# Sequence changes in a minibinder against a Chitinophagaceae response regulator receiver domain-containing protein

Target sequence: MKKHVLLIDDDKDEMIILSAALQDTGLSYKCTWAQGVDHALKMLAYMKPDLIFIDLNMPLRNGIDGISSIRQNGHLHEVPIILYSNNIDDSVDLAMHAGADLCVKKPISINEISALLLNVFGHLDTTQRVSYELP

Starting binder sequence: MKLTKEDAKEFIEIVKKYGGQDLLNISEETVDKLVKIRDKIKKSGNKKLLKRFMAVADGISDGPTAEELEKVAEEILKQN

Predicted structure:
């Protein structure tokens, strides 16, 4: 069964990097790339990914605004959202308040990203009765 | 606004273009077309068609069967 990841990031290179890391996990996956918040919100009108990665710094609308907007969609309230950015130090509290499930500093290597993905998806598979939101 | 034959053709073309891909870079124009079709279905009140449309559209990268695509296209055409 394919895991569907939505990446919201204005940098196309991040799409390639995440796709390579997904492939390295050996999981069956699909990855959709949205270049910004408004592009992603339109997609989310008809799709329900298993996991959302969203970058903090994007033109027009930032990742915290994006998280807040995504959470206004009732059919997406259970979908995990990870703030995934090169710099998250000052934004963690705001992102979690907006509805993020995790805030992760972008790892340097493909191996680190693959480990993150395996950990996140492994947790989802083993806790089907327990929402991702539980402490 | 009502669903049209053009909506069905566009939906088929989108699914054929993007179907079966593991990495989806769907243009903003294409996403706008899908949202427009979804909104027309939603306004029609046909909940069964909406559910089928969203299942096919959500599964674009998995490549829906020709049978599922034809069912959605036929139901779109019937809403005229």

All structures, and the effect of each change, were computed rather than measured.

## 1. L24->M + I26->T

With these changes, predicted binding was severely compromised relative to the starting design, the first incumbent. Binder loop residue L24 had formed backbone hydrogen bonds with target strand residues C31 and W33 and rested against T32, while binder I26 had a backbone hydrogen bond to target H39. The variant could not be placed reliably, and the two changes could not be separated.

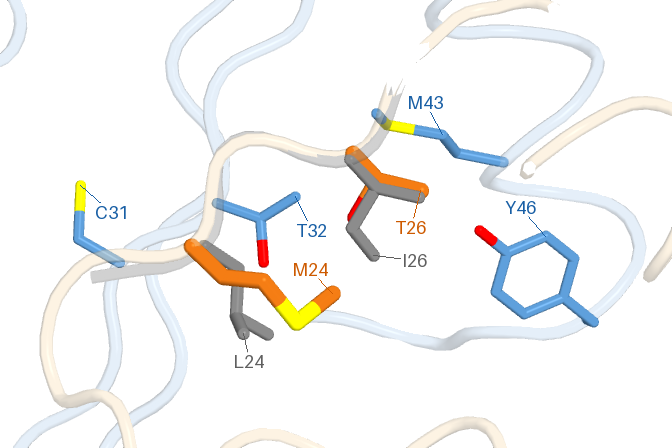
L24->M + I26->T near target C31, T32, M43 and Y46, with old side chains gray, new ones orange and target residues blue. Each close-up shows one of several predicted models, with close polar atoms joined by dashes; the discussion ignores those that don't recur across predictions.

## 2. L23->A + I26->Q + G59->E

This variant was predicted to bind far less avidly, and no dependable complex emerged. Binder L23 had lain against target M15, S19 and C31, a largely nonpolar patch that alanine would cover poorly. However, binder I26 also became polar, and G59 in helix 3, which only grazed target K30, gained a charged side chain, so any of the three may have contributed.

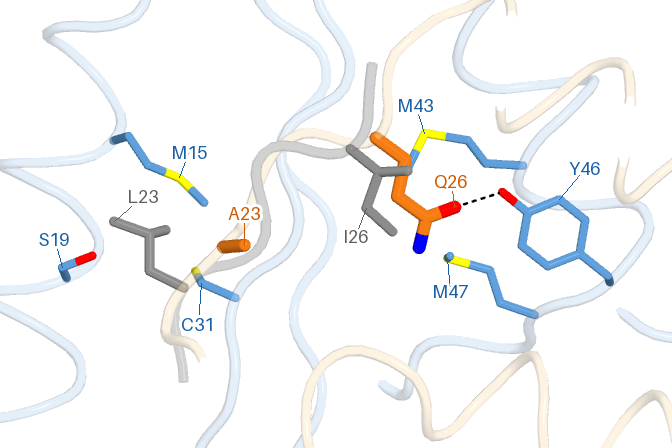
I26->Q and L23->A near target M15, S19, C31, M43, Y46 and M47.

## 3. V35->T + A57->V

The variant outperformed the incumbent in predicted binding, and both changes were carried forward. In binder helix 2, V35 had rested against target K42 and Y46; threonine, similar in shape but bearing a hydroxyl, hydrogen-bonded to Y46 instead. In helix 3, V57 kept alanine's contact with Y46 while offering more nonpolar surface. Nearby, binder R38 exchanged a hydrogen bond to the target A45 backbone for contact with Y46. Either change could have supplied the gain.

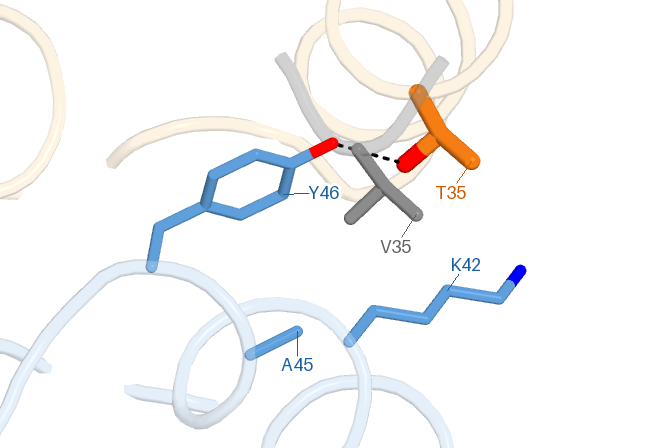
V35->T near target K42, A45 and Y46.

## 4. D22->I

Computed affinity increased, and this variant became the incumbent. Binder loop residue D22 had formed a salt bridge with target K2. Isoleucine lay against target Y29 and preserved the backbone hydrogen bond with C31, while binder D62 picked up a salt bridge to K2. A nonpolar side chain apparently suited the aromatic neighbor, with another acid available to pair with the lysine.

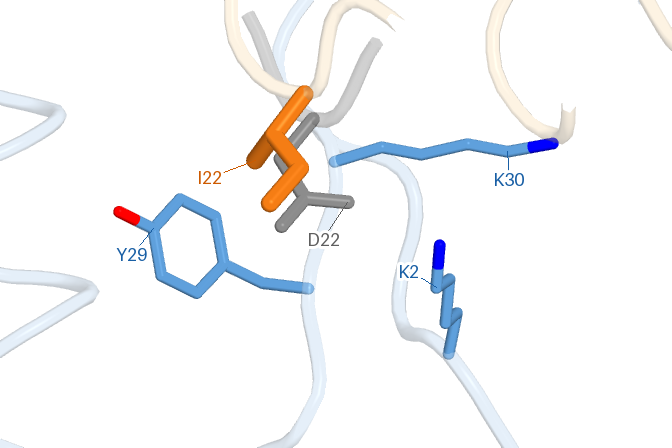
D22->I near target K2, Y29 and K30.

## 5. T35->I

The T35->I variant was expected to bind much more weakly than the incumbent, and its position on the target was uncertain. Isoleucine is larger and lacks a hydroxyl, so this single change suggested that a small polar group suited the site beside target Y46, where binder T35 had hydrogen-bonded.

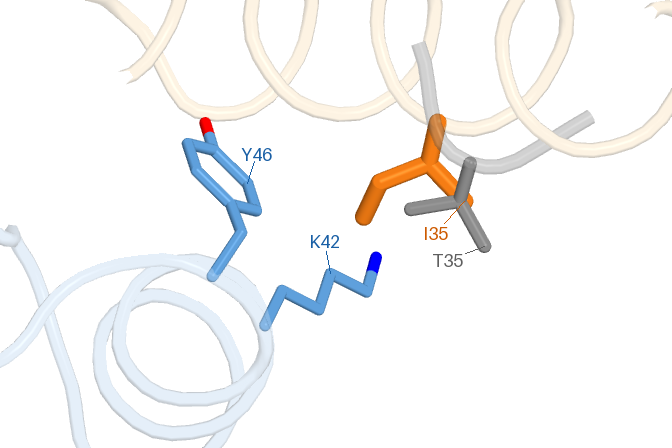
T35->I near target K42 and Y46.

## 6. T35->I + S61->F

Together, these changes seemed to hurt predicted binding badly. Binder I35 touched target K42 and Y46 but made no hydrogen bond to the tyrosine. In helix 3, S61 had contacted only target K30, whereas F61 reached M43, Y46 and M47 and formed a backbone hydrogen bond to K30. Since T35->I was damaging alone, the result said little about the phenylalanine.

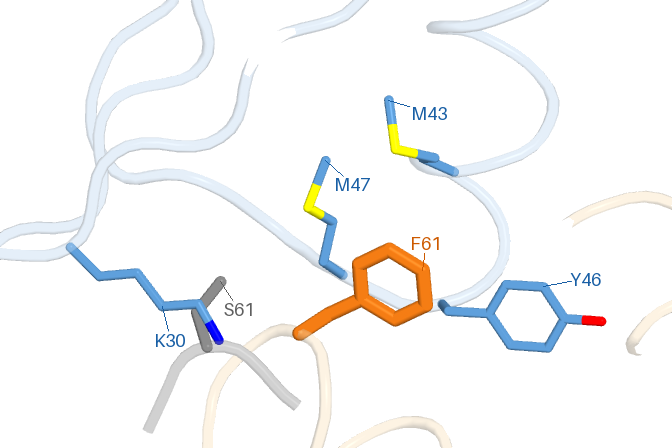
S61->F near target K30, M43, Y46 and M47, with the old binder superposed on the new pose.

## 7. I22->L + E28->R + R38->Q

Making these changes would probably impair binding severely, and the modelled complex was unreliable. Binder E28 in helix 2 had lain against target H39 and formed a salt bridge with K42, which arginine would be expected to repel. The accompanying changes affected binder I22 beside target Y29 and binder R38 beside target Y46, so charge reversal was only one plausible cause.

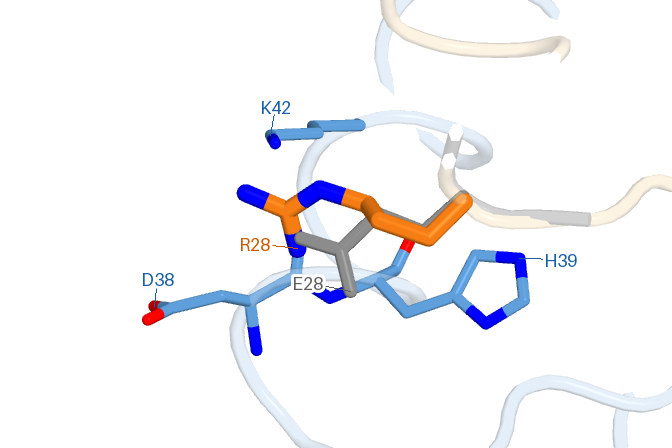
E28->R near target D38, H39 and K42, with the variant superposed on the earlier design's pose.

## 8. L3->Y + T35->I

With this pair, the binder was predicted to hold the target far less avidly, and no trustworthy arrangement was found. Binder L3, near the N-terminus, had made no consistent target contact. The removal of binder T35, the hydrogen-bonding partner of target Y46, could have explained the result on its own.

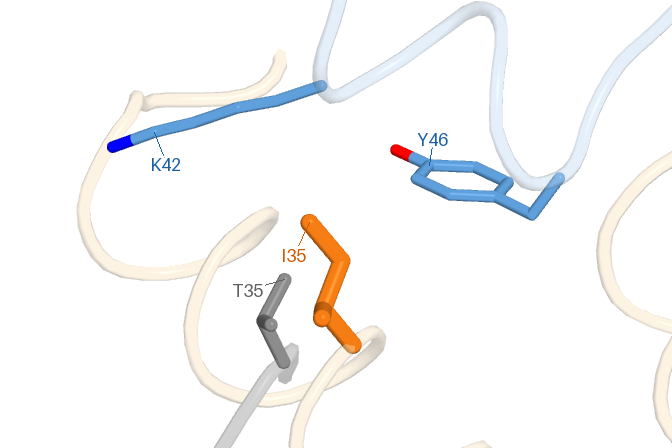
T35->I near target K42 and Y46.

## 9. R38->H

In predicted binding, the R38->H variant fell far short of the incumbent. Binder R38 in helix 2 had contacted target Y46, and histidine touched both A45 and Y46, so the local contacts did not explain the decline. Farther away, binder E28 lost its salt bridge with target K42, and binder I26 left target M43. The shorter, more rigid side chain may have altered how the helix sat.

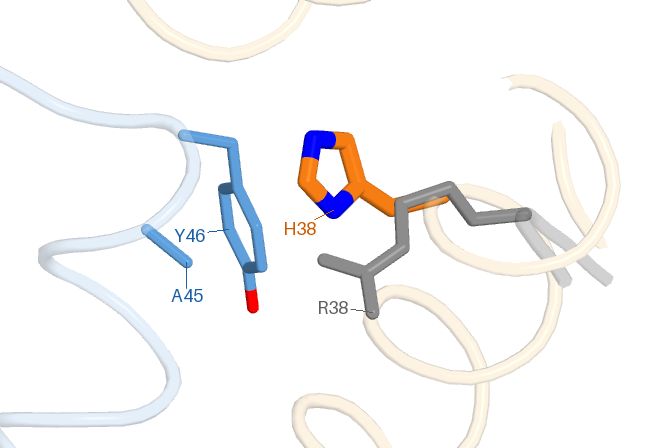
R38->H near target A45 and Y46.

## 10. I22->M + D32->K

Computed affinity decreased sharply, and the binding mode was unresolved. Binder D32 in helix 2 had formed a salt bridge with target K42, so lysine replaced an attraction with a likely repulsion. Methionine also put a more flexible side chain at binder position 22, beside target Y29, and its share of the loss was unknown.

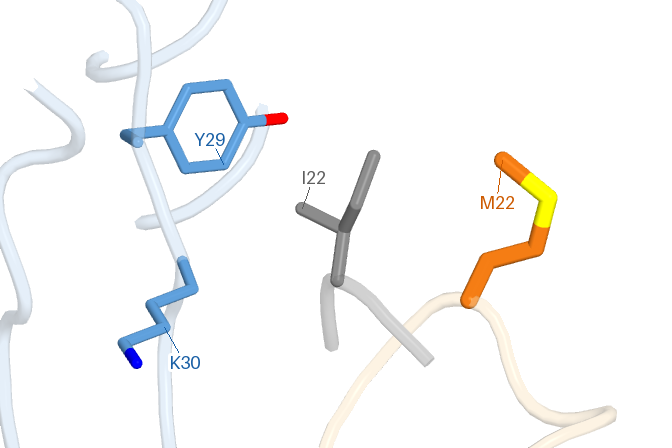
I22->M near target Y29 and K30, with the variant superposed on the earlier design's pose.

## 11. E28->V + R38->Q

One would expect this variant to bind much more weakly, and it yielded no credible complex. Valine at binder position 28 could not form the salt bridge to target K42, while glutamine shortened and neutralized binder residue 38 beside target Y46. Because position 38 had already proved sensitive, the loss could not be assigned to the missing acid alone.

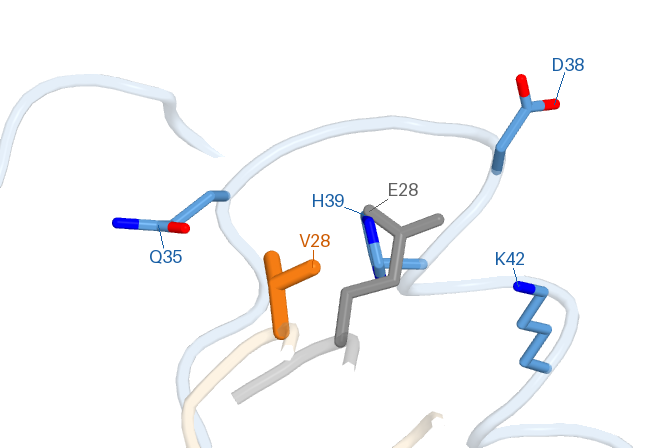
E28->V near target Q35, D38, H39 and K42.

## 12. D58->R + I60->V + S61->F

These changes in binder helix 3 seemed to help predicted binding, and all three entered the incumbent. D58 had only skirted the target, whereas R58 lay against target Y46. V60 gained a backbone hydrogen bond to target K30, where I60 had made no consistent contact. F61 also bonded to K30 through the backbone and reached the largely nonpolar patch of target M43, Y46 and M47.

Binder D62 traded its salt bridges with target K2 and K30 for hydrogen bonds to K2 and H4. Much of this arrangement had appeared in variant 6, but here binder T35 was retained. No single change could be credited.

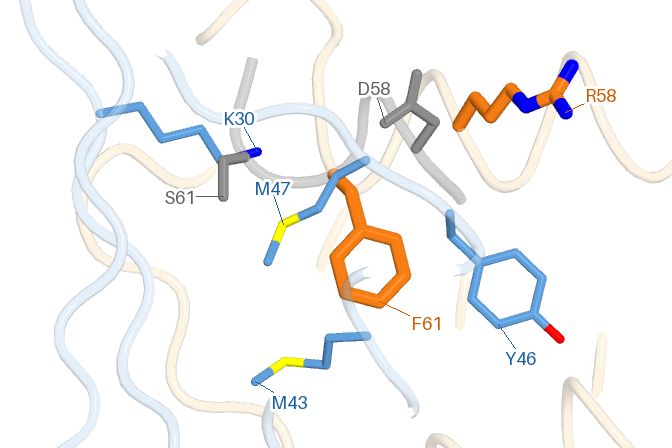
S61->F and D58->R near target K30, M43, Y46 and M47, with the old binder superposed on the new pose.

## 13. A8->I + T35->I

Introducing this pair would probably weaken binding greatly. Binder position 8, in helix 1, had no consistent target contact with either residue. Binder I35 again touched target K42 and Y46 without threonine's hydrogen bond, and binder D62 and E68 lost contacts with target K2. The remodelled helix 3 apparently did not make T35 dispensable.

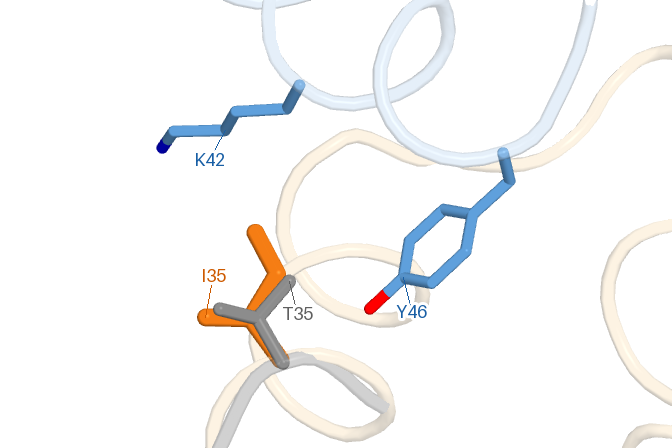
T35->I near target K42 and Y46.

## 14. D62->A

With D62->A, the binder was predicted to bind far less avidly. Binder D62 in helix 3 had hydrogen-bonded to target H4 and the K48 backbone, touched M47 and formed a backbone hydrogen bond to K2. Alanine merely brushed target H4 and K30, and neighboring binder G63 lost its bond to K2. The carboxylate probably anchored this end of the helix among polar and basic target residues.

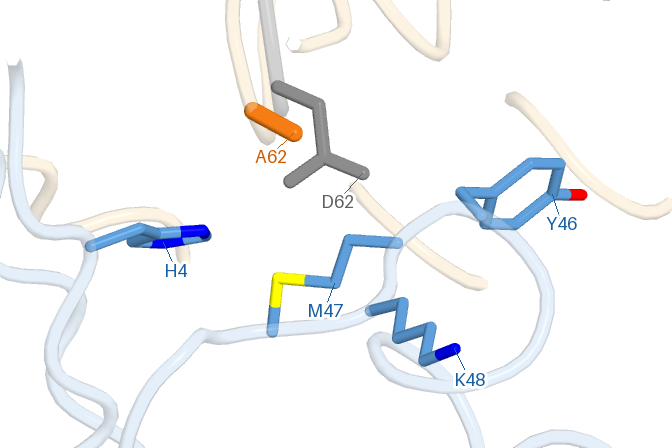
D62->A near target H4, Y46, M47 and K48.

## 15. R38->M + V60->Y

The variant's predicted binding was far below the incumbent's. Binder M38 met target Y46, which R38 had by now only grazed. Binder Y60 retained the backbone hydrogen bond to target K30 and added side-chain contacts with H4, K30 and M47. However, binder E28 lost its backbone hydrogen bond to target H39, and both E28 and D32 fitted less closely against target K42. The added contacts may have come at the expense of helix 2, through either change.

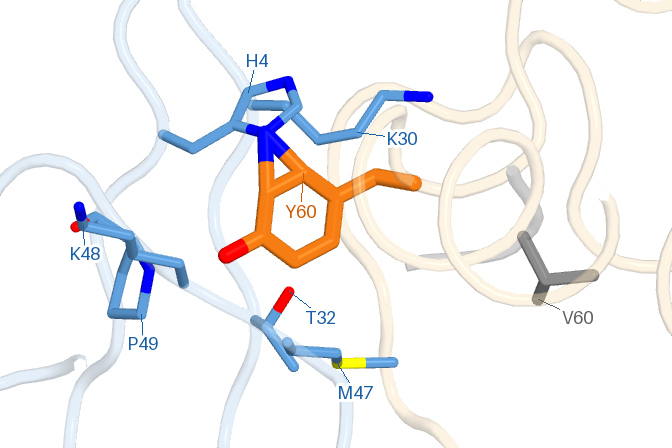
V60->Y near target H4, K30, T32, M47, K48 and P49.

## 16. L23->R + L24->S + R38->W

Computed affinity dropped steeply, with no reliable placement of the binder. Binder L23 had covered target M15 and C31, while L24 lay against target K30 and T32 and paired its backbone with C31 and W33. Polar replacements would forfeit nonpolar contact along this strand, although the bulky tryptophan at binder position 38 could also have been responsible.

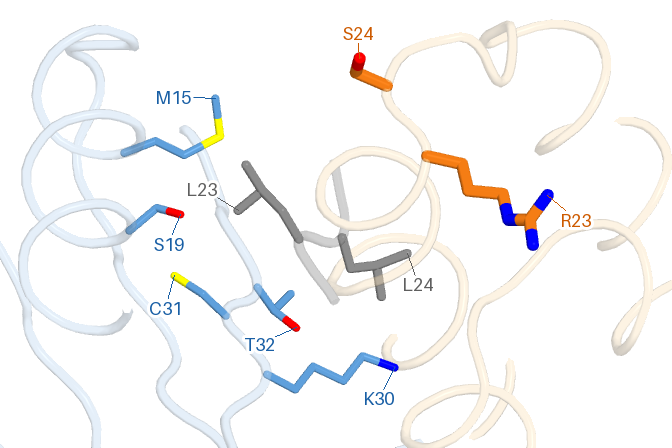
L24->S and L23->R near target M15, S19, K30, C31 and T32, with the variant superposed on the earlier design's pose.

## 17. R58->Y

The R58->Y variant was expected to bind much more weakly, and its pose remained uncertain. Binder R58 had lain against target Y46, where a rigid aromatic ring may have fitted less readily than a flexible side chain. Positive charge was not clearly required, since earlier incumbents had carried aspartate here.

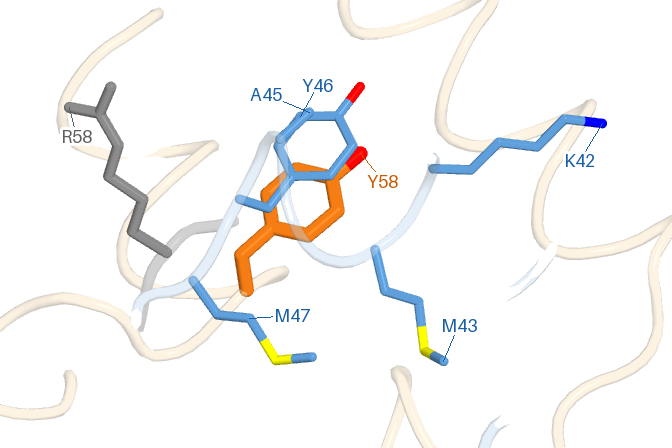
R58->Y near target K42, M43, A45, Y46 and M47, with the variant superposed on the earlier design's pose.

## 18. F61->L

This change seemed to do little to predicted binding, and the incumbent was retained. Binder L61 kept the backbone hydrogen bond to target K30 and the contact with Y46, but no longer reached M43 or M47. The ring and its methionine contacts therefore appeared dispensable.

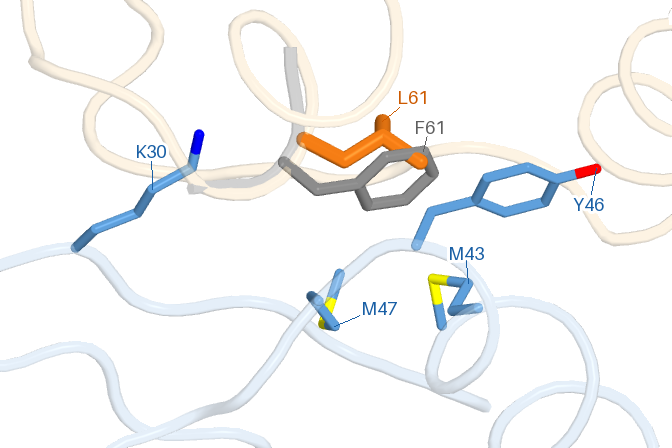
F61->L near target K30, M43, Y46 and M47.

## Final design and target preferences

Variant 12 was the best design overall. It carried D22->I + V35->T + A57->V + D58->R + I60->V + S61->F, had a confidently modelled interface and was predicted to bind far better than the starting design.

Final binder sequence: MKLTKEDAKEFIEIVKKYGGQILLNISEETVDKLTKIRDKIKKSGNKKLLKRFMAVVRGVFDGPTAEELEKVAEEILKQN

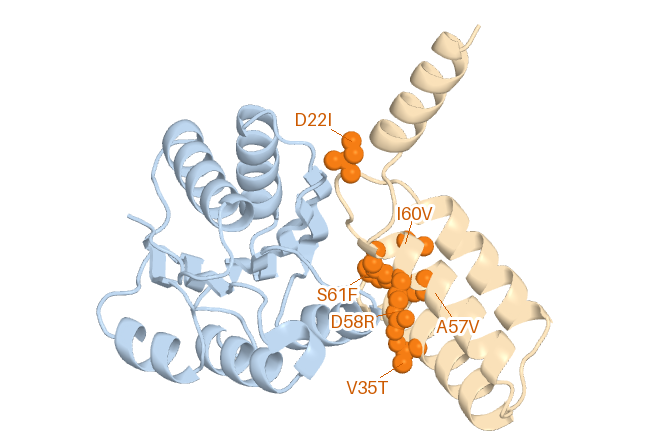
The whole final complex, with the target pale blue, the binder pale orange and side chains that differ from the start shown as orange spheres.

The predictions favored a binder loop that paired its backbone with target C31 and W33 and presented nonpolar side chains: I22 against target Y29, with L23 and L24 alongside. Around target Y46, they favored a small hydrogen-bonding threonine at binder position 35, accompanied by M54, V57, R58 and either phenylalanine or leucine at 61. Acidic residues were favored at binder position 62, near target K2, H4 and K48, and at 28 and 32, facing target K42. The evidence for positions 23, 24, 28, 32 and 57 came only from combined changes, and M54 was never varied.

The clearest changes to avoid, each strongly disfavored alone, were T35->I, R38->H, R58->Y and D62->A. Every variant that replaced binder I26 or R38 also fared poorly. Added contacts did not by themselves improve predicted binding; the favored designs extended nonpolar contact while keeping the polar links to target Y46 and K42.